Student: The target is a DUF4242 domain-containing protein from unclassified Chloroflexota. Its site mixes greasy strand surfaces with charged side chains and a proline-rich loop. How can a minibinder cover the hydrocarbon while satisfying the polar groups?

The target sequence is MPSFLAETYLARPGKARLRSAQRARGAAKKLAEHGTRIRFVRSIYVPNDEICFLVFDAISADAVEDACARAGIRFERVVEAVESPLPTSRTVPTFRHNSPVGERRRR

The starting binder is DELIEEIYEYFEPFLEELKEMAGKRDYYLIPASFLLPIPDGKYLIITVLFYKRGGKWRMRVAMQELDEEEKKEFLSQ

Predicted structure:
Amino acid sequence: MPSFLAETYLARPGKARLRSAQRARGAAKKLAEHGTRIRFVRSIYVPNDEICFLVFDAISADAVEDACARAGIRFERVVEAVESPLPTSRTVPTFRHNSPVGERRRR
Amino acid sequence: DELIEEIYEYFEPFLEELKEMAGKRDYYLIPASFLLPIPDGKYLIITVLFYKRGGKWRMRVAMQELDEEEKKEFLSQ
């Protein structure tokens, strides 16, 4: 199934993000129980833009819009998302080594 | 804050390749998602996004703390 992002406006993260995610998950679950191929995956908050993206796997953008409407979630747009590794074969870094000392440590 | 800048610096050299991958489409590209442990046994999920908005391509680093349901989903993978 393709992935989609529903763009929503969120001035503050935290509880509002979690409530929207919980509502989106419930709406998608109900639609799936009634035969619509859709699943809520997670939310993504972009602090610089004050946007919360709701990530769904779904048969179509229309299914995502339906889920958002049923959840009472206003969205700017629903756009297909592609999770793609970089084409250069370069390994994406893991930041597990930056855990408590941050990114300024070099071994 | 410094972590975000470091991630931008790492992915900045790939911006032209990412634009080429997107081509004419208004896709959201997510070249990386990864977990960072933080104090008190919690985790941040970091997502690198590349997307077009207002006719311009943007790269953004999204960072958020996992809740218990999200943690279960990510750690069960």
């Amino acid at each position: 199934m393709p992935s989609f992002l529903a763009e929503t406006y969120l001035a503050r993260p935290g509880k509002a993000r979690l409530r929207s995610a919980q509502r989106a998950r419930g709406a998608a679950k109900k639609l799936a129980e009634h035969g619509t191929r859709i699943r809520f995956v997670r939310s993504i908050y972009v602090p610089n833009d004050e946007i919360c993206f709701l990530v769904f796997d779904a048969i179509s953008a229309d299914a995502v819009e339906d889920a958002c409407a049923r959840a009472g979630i206003r969205f700017e747009r629903v756009v297909e998302a592609v999770e793609s590794p970089l084409p250069t074969s370069r390994t994406v870094p893991t930041f597990r080594h930056n855990s408590p000392v941050g990114e300024r440590r070099r071994r | 804050d410094e972590l975000i800048e470091e991630i931008y610096e790492y992915f900045e050299p790939f911006l032209e390749e990412l634009k080429e991958m997107a081509g004419k489409r208004d896709y959201y590209l997510i070249p990386a998602s990864f977990l960072l442990p933080i104090p008190d046994g919690k985790y941040l999920i970091i997502t690198v996004l590349f997307y077009k908005r207002g006719g311009k391509w943007r790269m953004r680093v999204a960072m958020q703390e996992l809740d218990e349901e999200e943690k279960k989903e990510f750690l069960s993978q």

Tutor: We can compare each round's replacements with the template, the best design so far. All structures and outcomes here are computed, with no experimental confirmation. Residues are the binder's unless assigned to the target.

Student: Would you keep p.Phe14Pro + p.Leu29Ile + p.Tyr51Ile?

Tutor: Drop it; predicted binding suffers. Position 14 loses target Leu86, position 29 now only grazes target Val82, and Ile51 lacks the hydroxyl that bonded to target Asp49. Proline may also disturb the first helix, but the effects are inseparable.

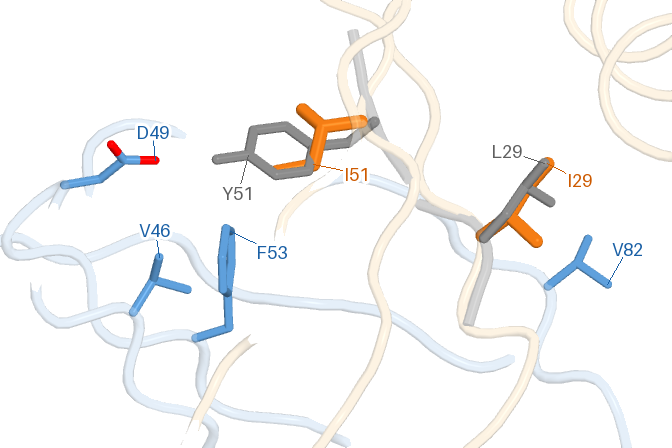
Replacements p.Tyr51Ile and p.Leu29Ile with target Asp49, Phe53 and Val82; close-ups show old side chains gray, new ones orange and target residues blue. These views use one predicted model apiece and draw its polar contacts as dashes; the text follows the consensus of the predictions, so the two can differ.

Student: Does p.Glu6Pro improve binding?

Tutor: Yes, a predicted improvement, and it becomes the template. Glu6 has no steady partner, whereas proline rests against target Phe95. Its nonpolar ring plausibly suits that aromatic neighbor better than a carboxylate does.

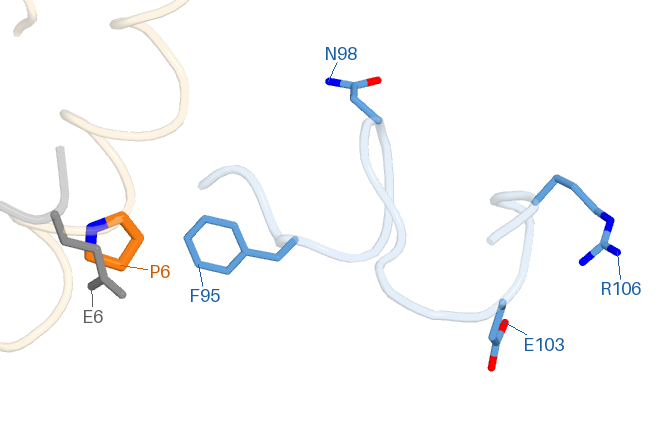
Replacement p.Glu6Pro with target Phe95 and Asn98.

Student: Is the interaction reinforced by p.Pro31Glu + p.Phe34His + p.Arg58Asn?

Tutor: No, it is predicted to be undermined. Position 31 trades target Pro85 for target Leu86 and a hydrogen bond to target Ser84. His34 keeps target Val92 but loses Pro93, and Asn58 gives up the salt bridge to target Asp49. Any of these could contribute.

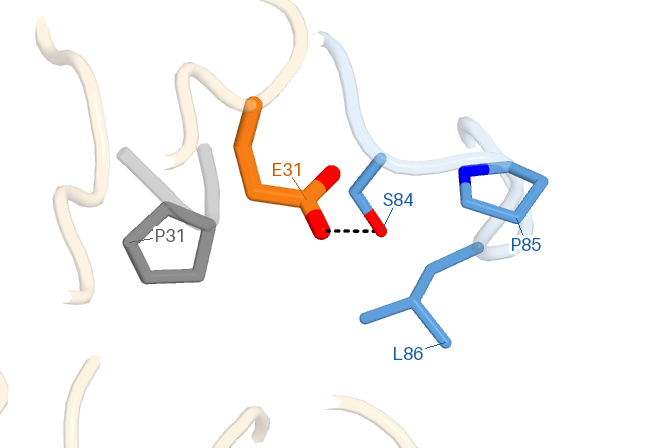
Replacement p.Pro31Glu with target Ser84, Pro85 and Leu86.

Student: If we make p.Phe74Arg, do we lose affinity?

Tutor: No, predicted affinity is about level, and the template stays. Phe74 lies against target Arg42; arginine puts a like charge there. The binder shifts, and new contacts elsewhere may offset the repulsion.

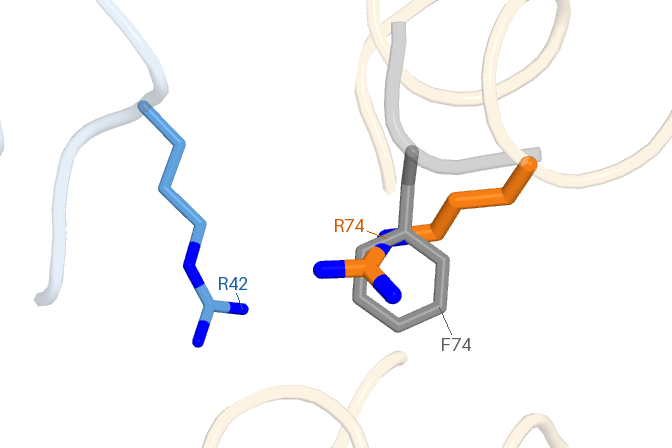
Replacement p.Phe74Arg with target Arg42, the old binder laid onto the new pose.

Student: Keep or drop p.Ser33Ala?

Tutor: Either way; predicted binding hardly moves, so we retain serine. Its hydrogen bond to target Arg42 goes, and alanine just brushes target Leu86. Phe34 gains target Phe95 in the shifted pose, perhaps compensating.

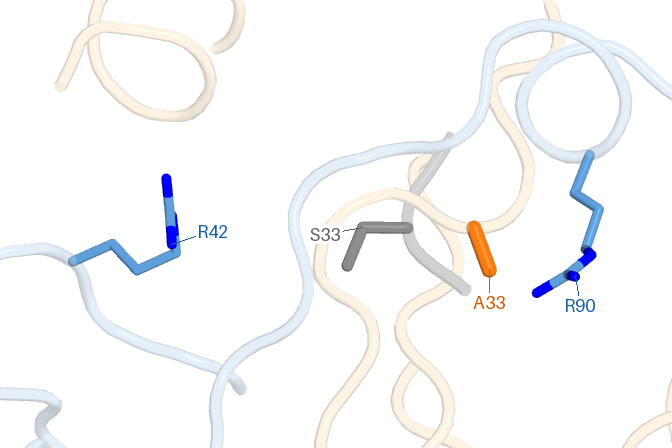
Replacement p.Ser33Ala with target Arg42 and Arg90.

Student: Is p.Ile30Asn an improvement?

Tutor: No, a large predicted regression, without a reliable binding arrangement. Ile30 touches target Glu83 and pairs its backbone with target Val82 and Ser84. Asparagine retains those backbone groups, but is polar and less inclined to form strands, which may unsettle the pairing.

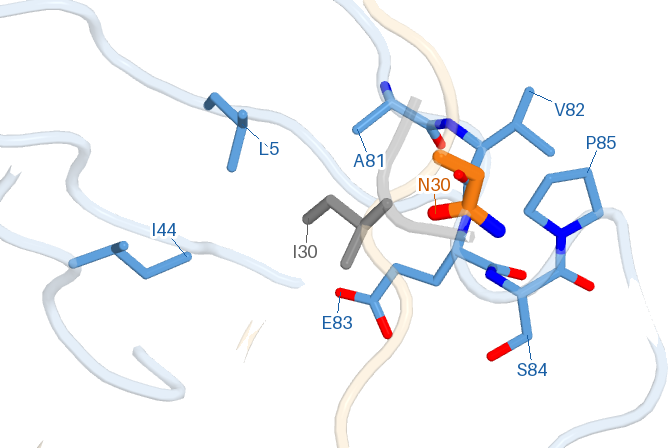
Replacement p.Ile30Asn with target Val82, Glu83 and Ser84, the variant laid onto the template's pose.

Student: Does p.Glu69Thr reinforce the interaction?

Tutor: No, the prediction is weaker. Glu69, in the second helix, lies against target Arg25, while threonine finds no steady partner. A long, acidic side chain probably suits that arginine better.

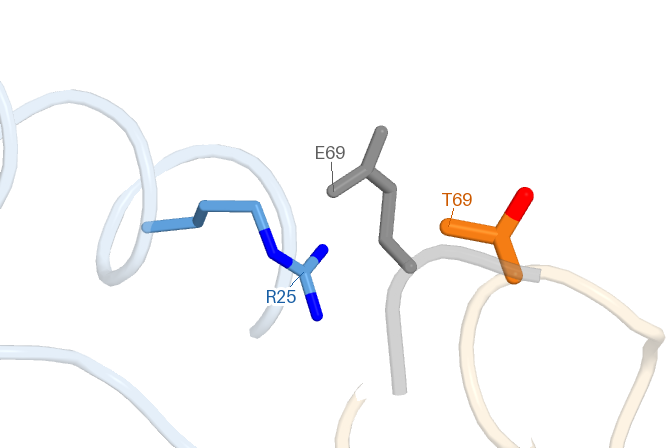
Replacement p.Glu69Thr with target Arg25.

Student: Do we lose affinity with p.Ile30Tyr?

Tutor: Yes, predicted affinity falls steeply, and the model cannot place the binder reliably. With both asparagine and bulky tyrosine faring badly, this paired strand seems to need isoleucine's compact, branched, nonpolar shape.

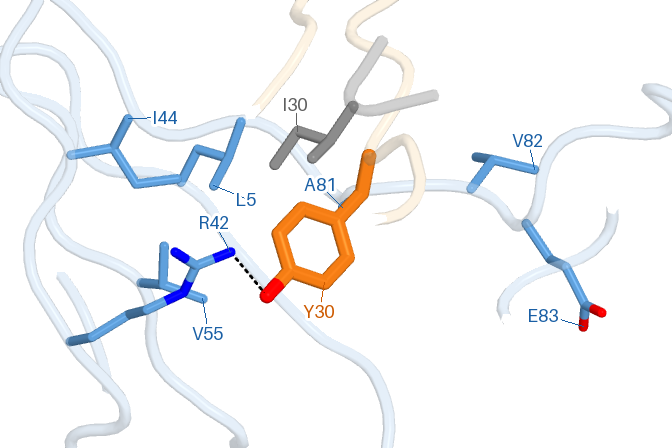
Replacement p.Ile30Tyr with target Leu5, Ile44 and Val82.

Student: Would you keep p.Phe74Val?

Tutor: Drop it; predicted binding suffers. Valine still touches target Arg42, but the binder shifts and Gln64 loses its hydrogen bond to the backbone of target Tyr45. Since arginine is tolerated here, reach may matter more than hydrophobicity.

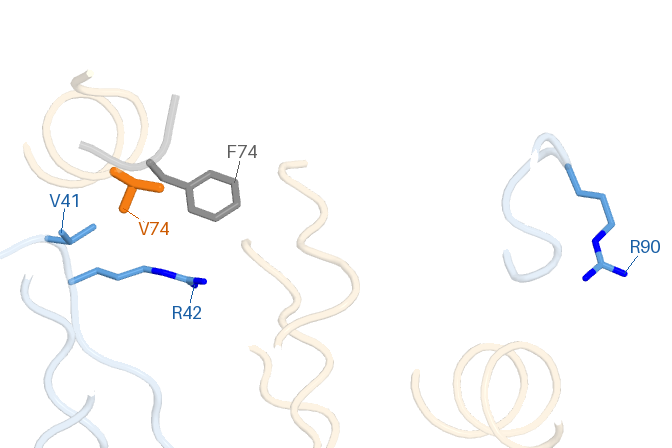
Replacement p.Phe74Val with target Val41, Arg42 and Arg90.

Student: Is p.Phe74Tyr an improvement?

Tutor: Yes, a predicted improvement, carried forward with Pro6. Tyrosine preserves the aromatic contact with target Arg42, and Tyr10 gains a hydrogen bond to the backbone of target Thr91. The added hydroxyl shows no bond of its own, so the benefit may be indirect.

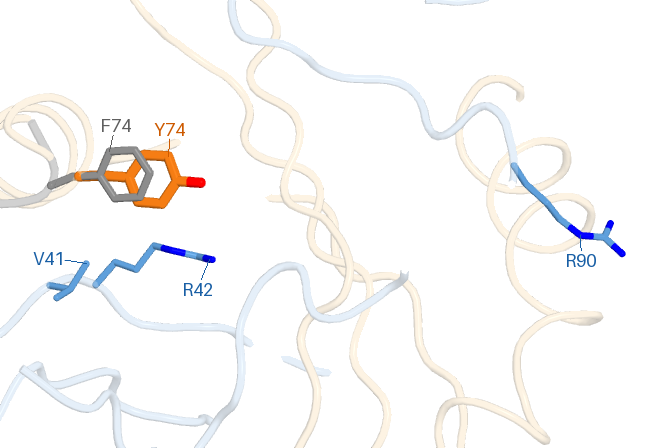
Replacement p.Phe74Tyr with target Val41, Arg42 and Arg90.

Student: Is the interaction reinforced by p.Leu3His + p.Glu69Arg + p.Glu70Lys?

Tutor: No, it is badly undermined in the prediction. His3 grazes target Phe95, where leucine had no partner. Position 69 loses target Arg25, and position 70 loses a salt bridge to target Arg17 and hydrogen bonds to target Ser43. Positive charges facing an arginine-rich patch are a plausible cause.

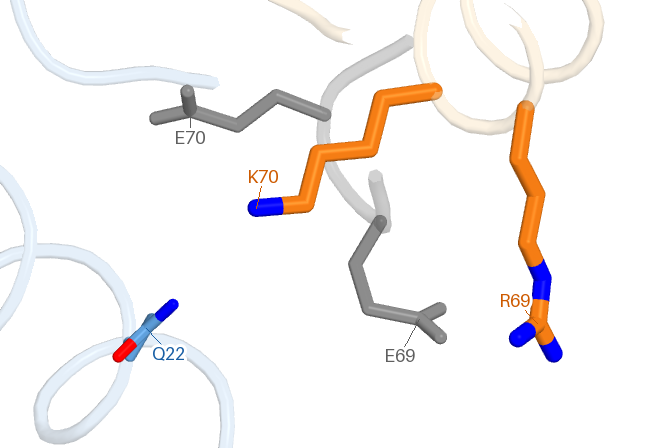
Replacements p.Glu70Lys and p.Glu69Arg with target Gln22, the old binder laid onto the new pose.

Student: Do we lose affinity with p.Leu3Ile + p.Arg58Ile + p.Glu70Lys?

Tutor: Yes, predicted affinity plunges, and no dependable complex emerges. Leu3 has no steady contact to lose, but the other replacements remove the charges that pair with target Asp49 and Arg17. Lys70 recurs, though never alone, so its share is uncertain.

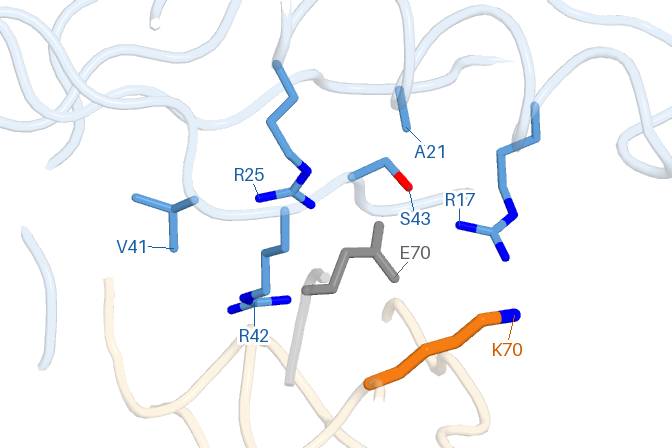
Replacement p.Glu70Lys with target Arg17, Arg42 and Ser43, the variant laid onto the template's pose.

Student: Keep or drop p.Tyr27Val + p.Ala32Phe + p.Leu35Val?

Tutor: Keep it as the template; predicted binding improves. Val27 preserves contact with target Glu80 and Val82, Phe32 newly skims target Val92 and Pro93, and position 35 still has no steady partner. Ser33 loses its hydrogen bond to target Arg42, while Tyr10 bonds to the backbone of target Arg90. No single replacement can take the credit.

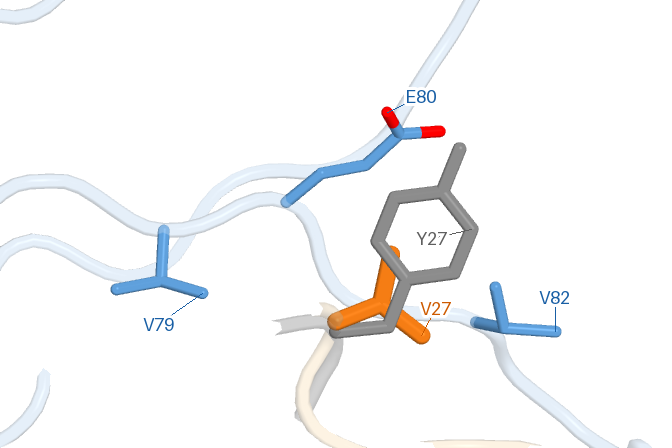
Replacement p.Tyr27Val with target Val79, Glu80 and Val82.

Student: Does p.Tyr28Asp improve binding?

Tutor: No, a large predicted regression, with the binder's placement uncertain. Tyr28 covers target Leu5, Phe53 and Val79, hydrogen-bonds to target Glu7, and pairs its backbone with target Glu80 and Val82. Aspartate would probably leave that greasy patch bare and bring negative charge near the glutamates.

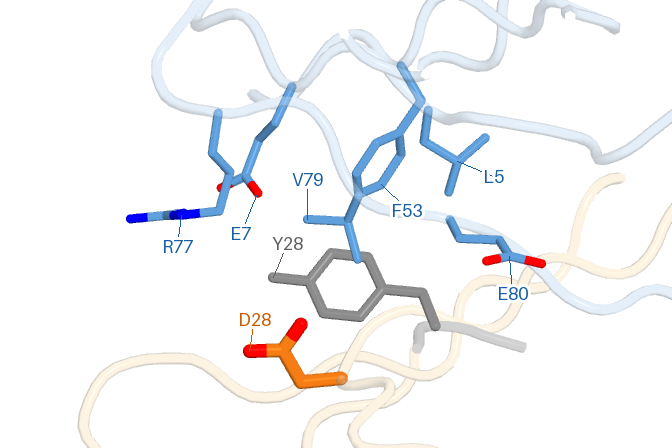
Replacement p.Tyr28Asp with target Leu5, Glu7, Phe53 and Val79, the variant laid onto the template's pose.

Student: On this template, does p.Ser33Ala reinforce the interaction?

Tutor: No, this time it is predicted to weaken it greatly. Serine and alanine both only graze target Arg42, so local contacts don't explain it. Elsewhere, Tyr10 and Glu17 lose their bonds to target Arg90. A replacement tolerated in one background can evidently be costly in another.

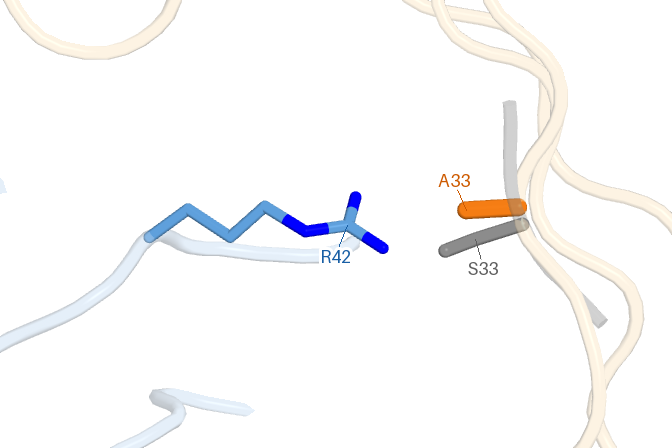
Replacement p.Ser33Ala with target Arg42.

Student: Do we lose affinity with p.Leu29Met?

Tutor: Yes, predicted affinity drops sharply. Leucine sits against target Pro85, whereas methionine only brushes target Val82. The binder shifts and Ile30 loses its backbone pairing with target Ser84, suggesting that leucine's shape helps seat the strand.

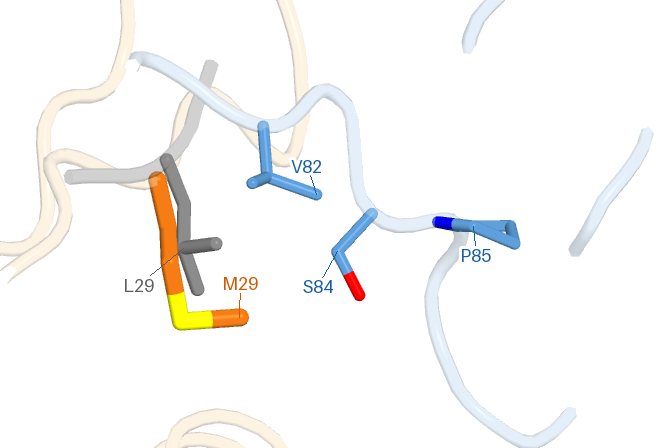
Replacement p.Leu29Met with target Val82, Ser84 and Pro85.

Student: Would you keep p.Arg25Lys + p.Thr47Asp + p.Gln64Asn?

Tutor: Drop it; predicted binding suffers heavily. Lys25 preserves the salt bridge to target Glu80, and Asp47 turns a hydrogen bond with target Arg42 into a salt bridge. The shorter Asn64 holds the backbone of target Tyr45 but loses that of Ser43. First-helix contacts with the target loop also go, so an added salt bridge guarantees nothing.

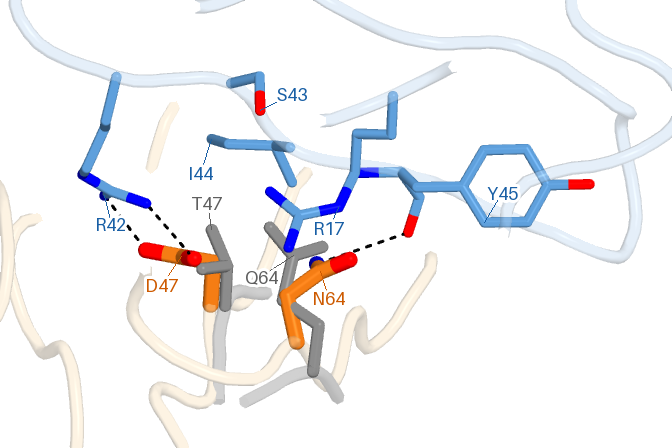
Replacements p.Gln64Asn and p.Thr47Asp with target Arg42, Ser43, Ile44 and Tyr45.

Student: Is p.Pro31Ile an improvement?

Tutor: No, a large predicted regression. Proline lightly touches target Ser84 and Pro85, and isoleucine target Glu83 and Ser84. The binder shifts, with Phe14 and Glu17 losing target Arg90. Proline's rigidity may matter more than its contacts.

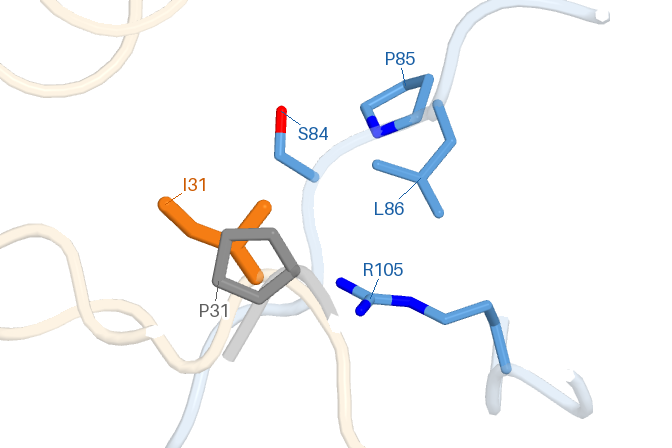
Replacement p.Pro31Ile with target Ser84, Pro85 and Leu86.

Student: Which design is best overall?

Tutor: The one carrying p.Glu6Pro + p.Tyr27Val + p.Ala32Phe + p.Leu35Val + p.Phe74Tyr. It is predicted to bind far better than the start, with a confidently modelled interface.

Its sequence is DELIEPIYEYFEPFLEELKEMAGKRDVYLIPFSFVLPIPDGKYLIITVLFYKRGGKWRMRVAMQELDEEEKKEYLSQ

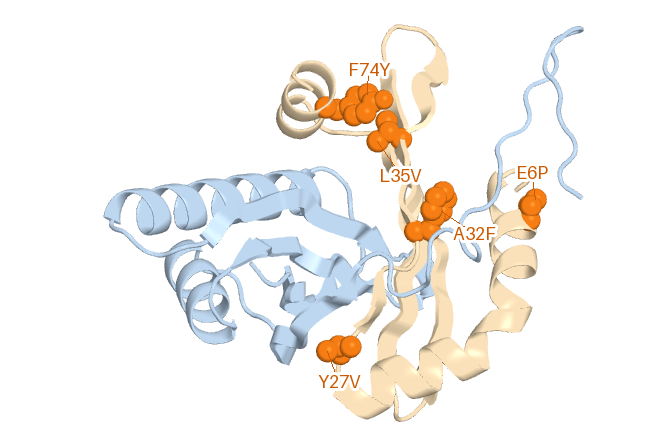
The final complex, with the target pale blue, the binder pale orange and side chains that differ from the start as orange spheres.

Student: So what does this target want from a binder?

Tutor: The predictions favor a strand paired with target Glu80, Val82 and Ser84. It carries aromatic Tyr28 over the greasy patch, branched nonpolar Leu29 and Ile30, and then rigid Pro31. Along the target loop, they favor nonpolar Phe11, Phe14 and Leu18 against Leu86, with Tyr10 and Glu17 bonding to the loop's Arg90.

Around this core, they favor Arg58 and Arg60 at target Asp49, Gln64 reaching the target backbone, glutamates at 69, 70 and 73 facing the target's arginines, and a large side chain at 74, preferably tyrosine. Proline is preferred to glutamate at 6, and serine is safer than alanine at 33.

They disfavor acid at 28, polar or bulky residues at 30, methionine at 29, short side chains at 69 or 74 and, less certainly, charge reversals in the second helix.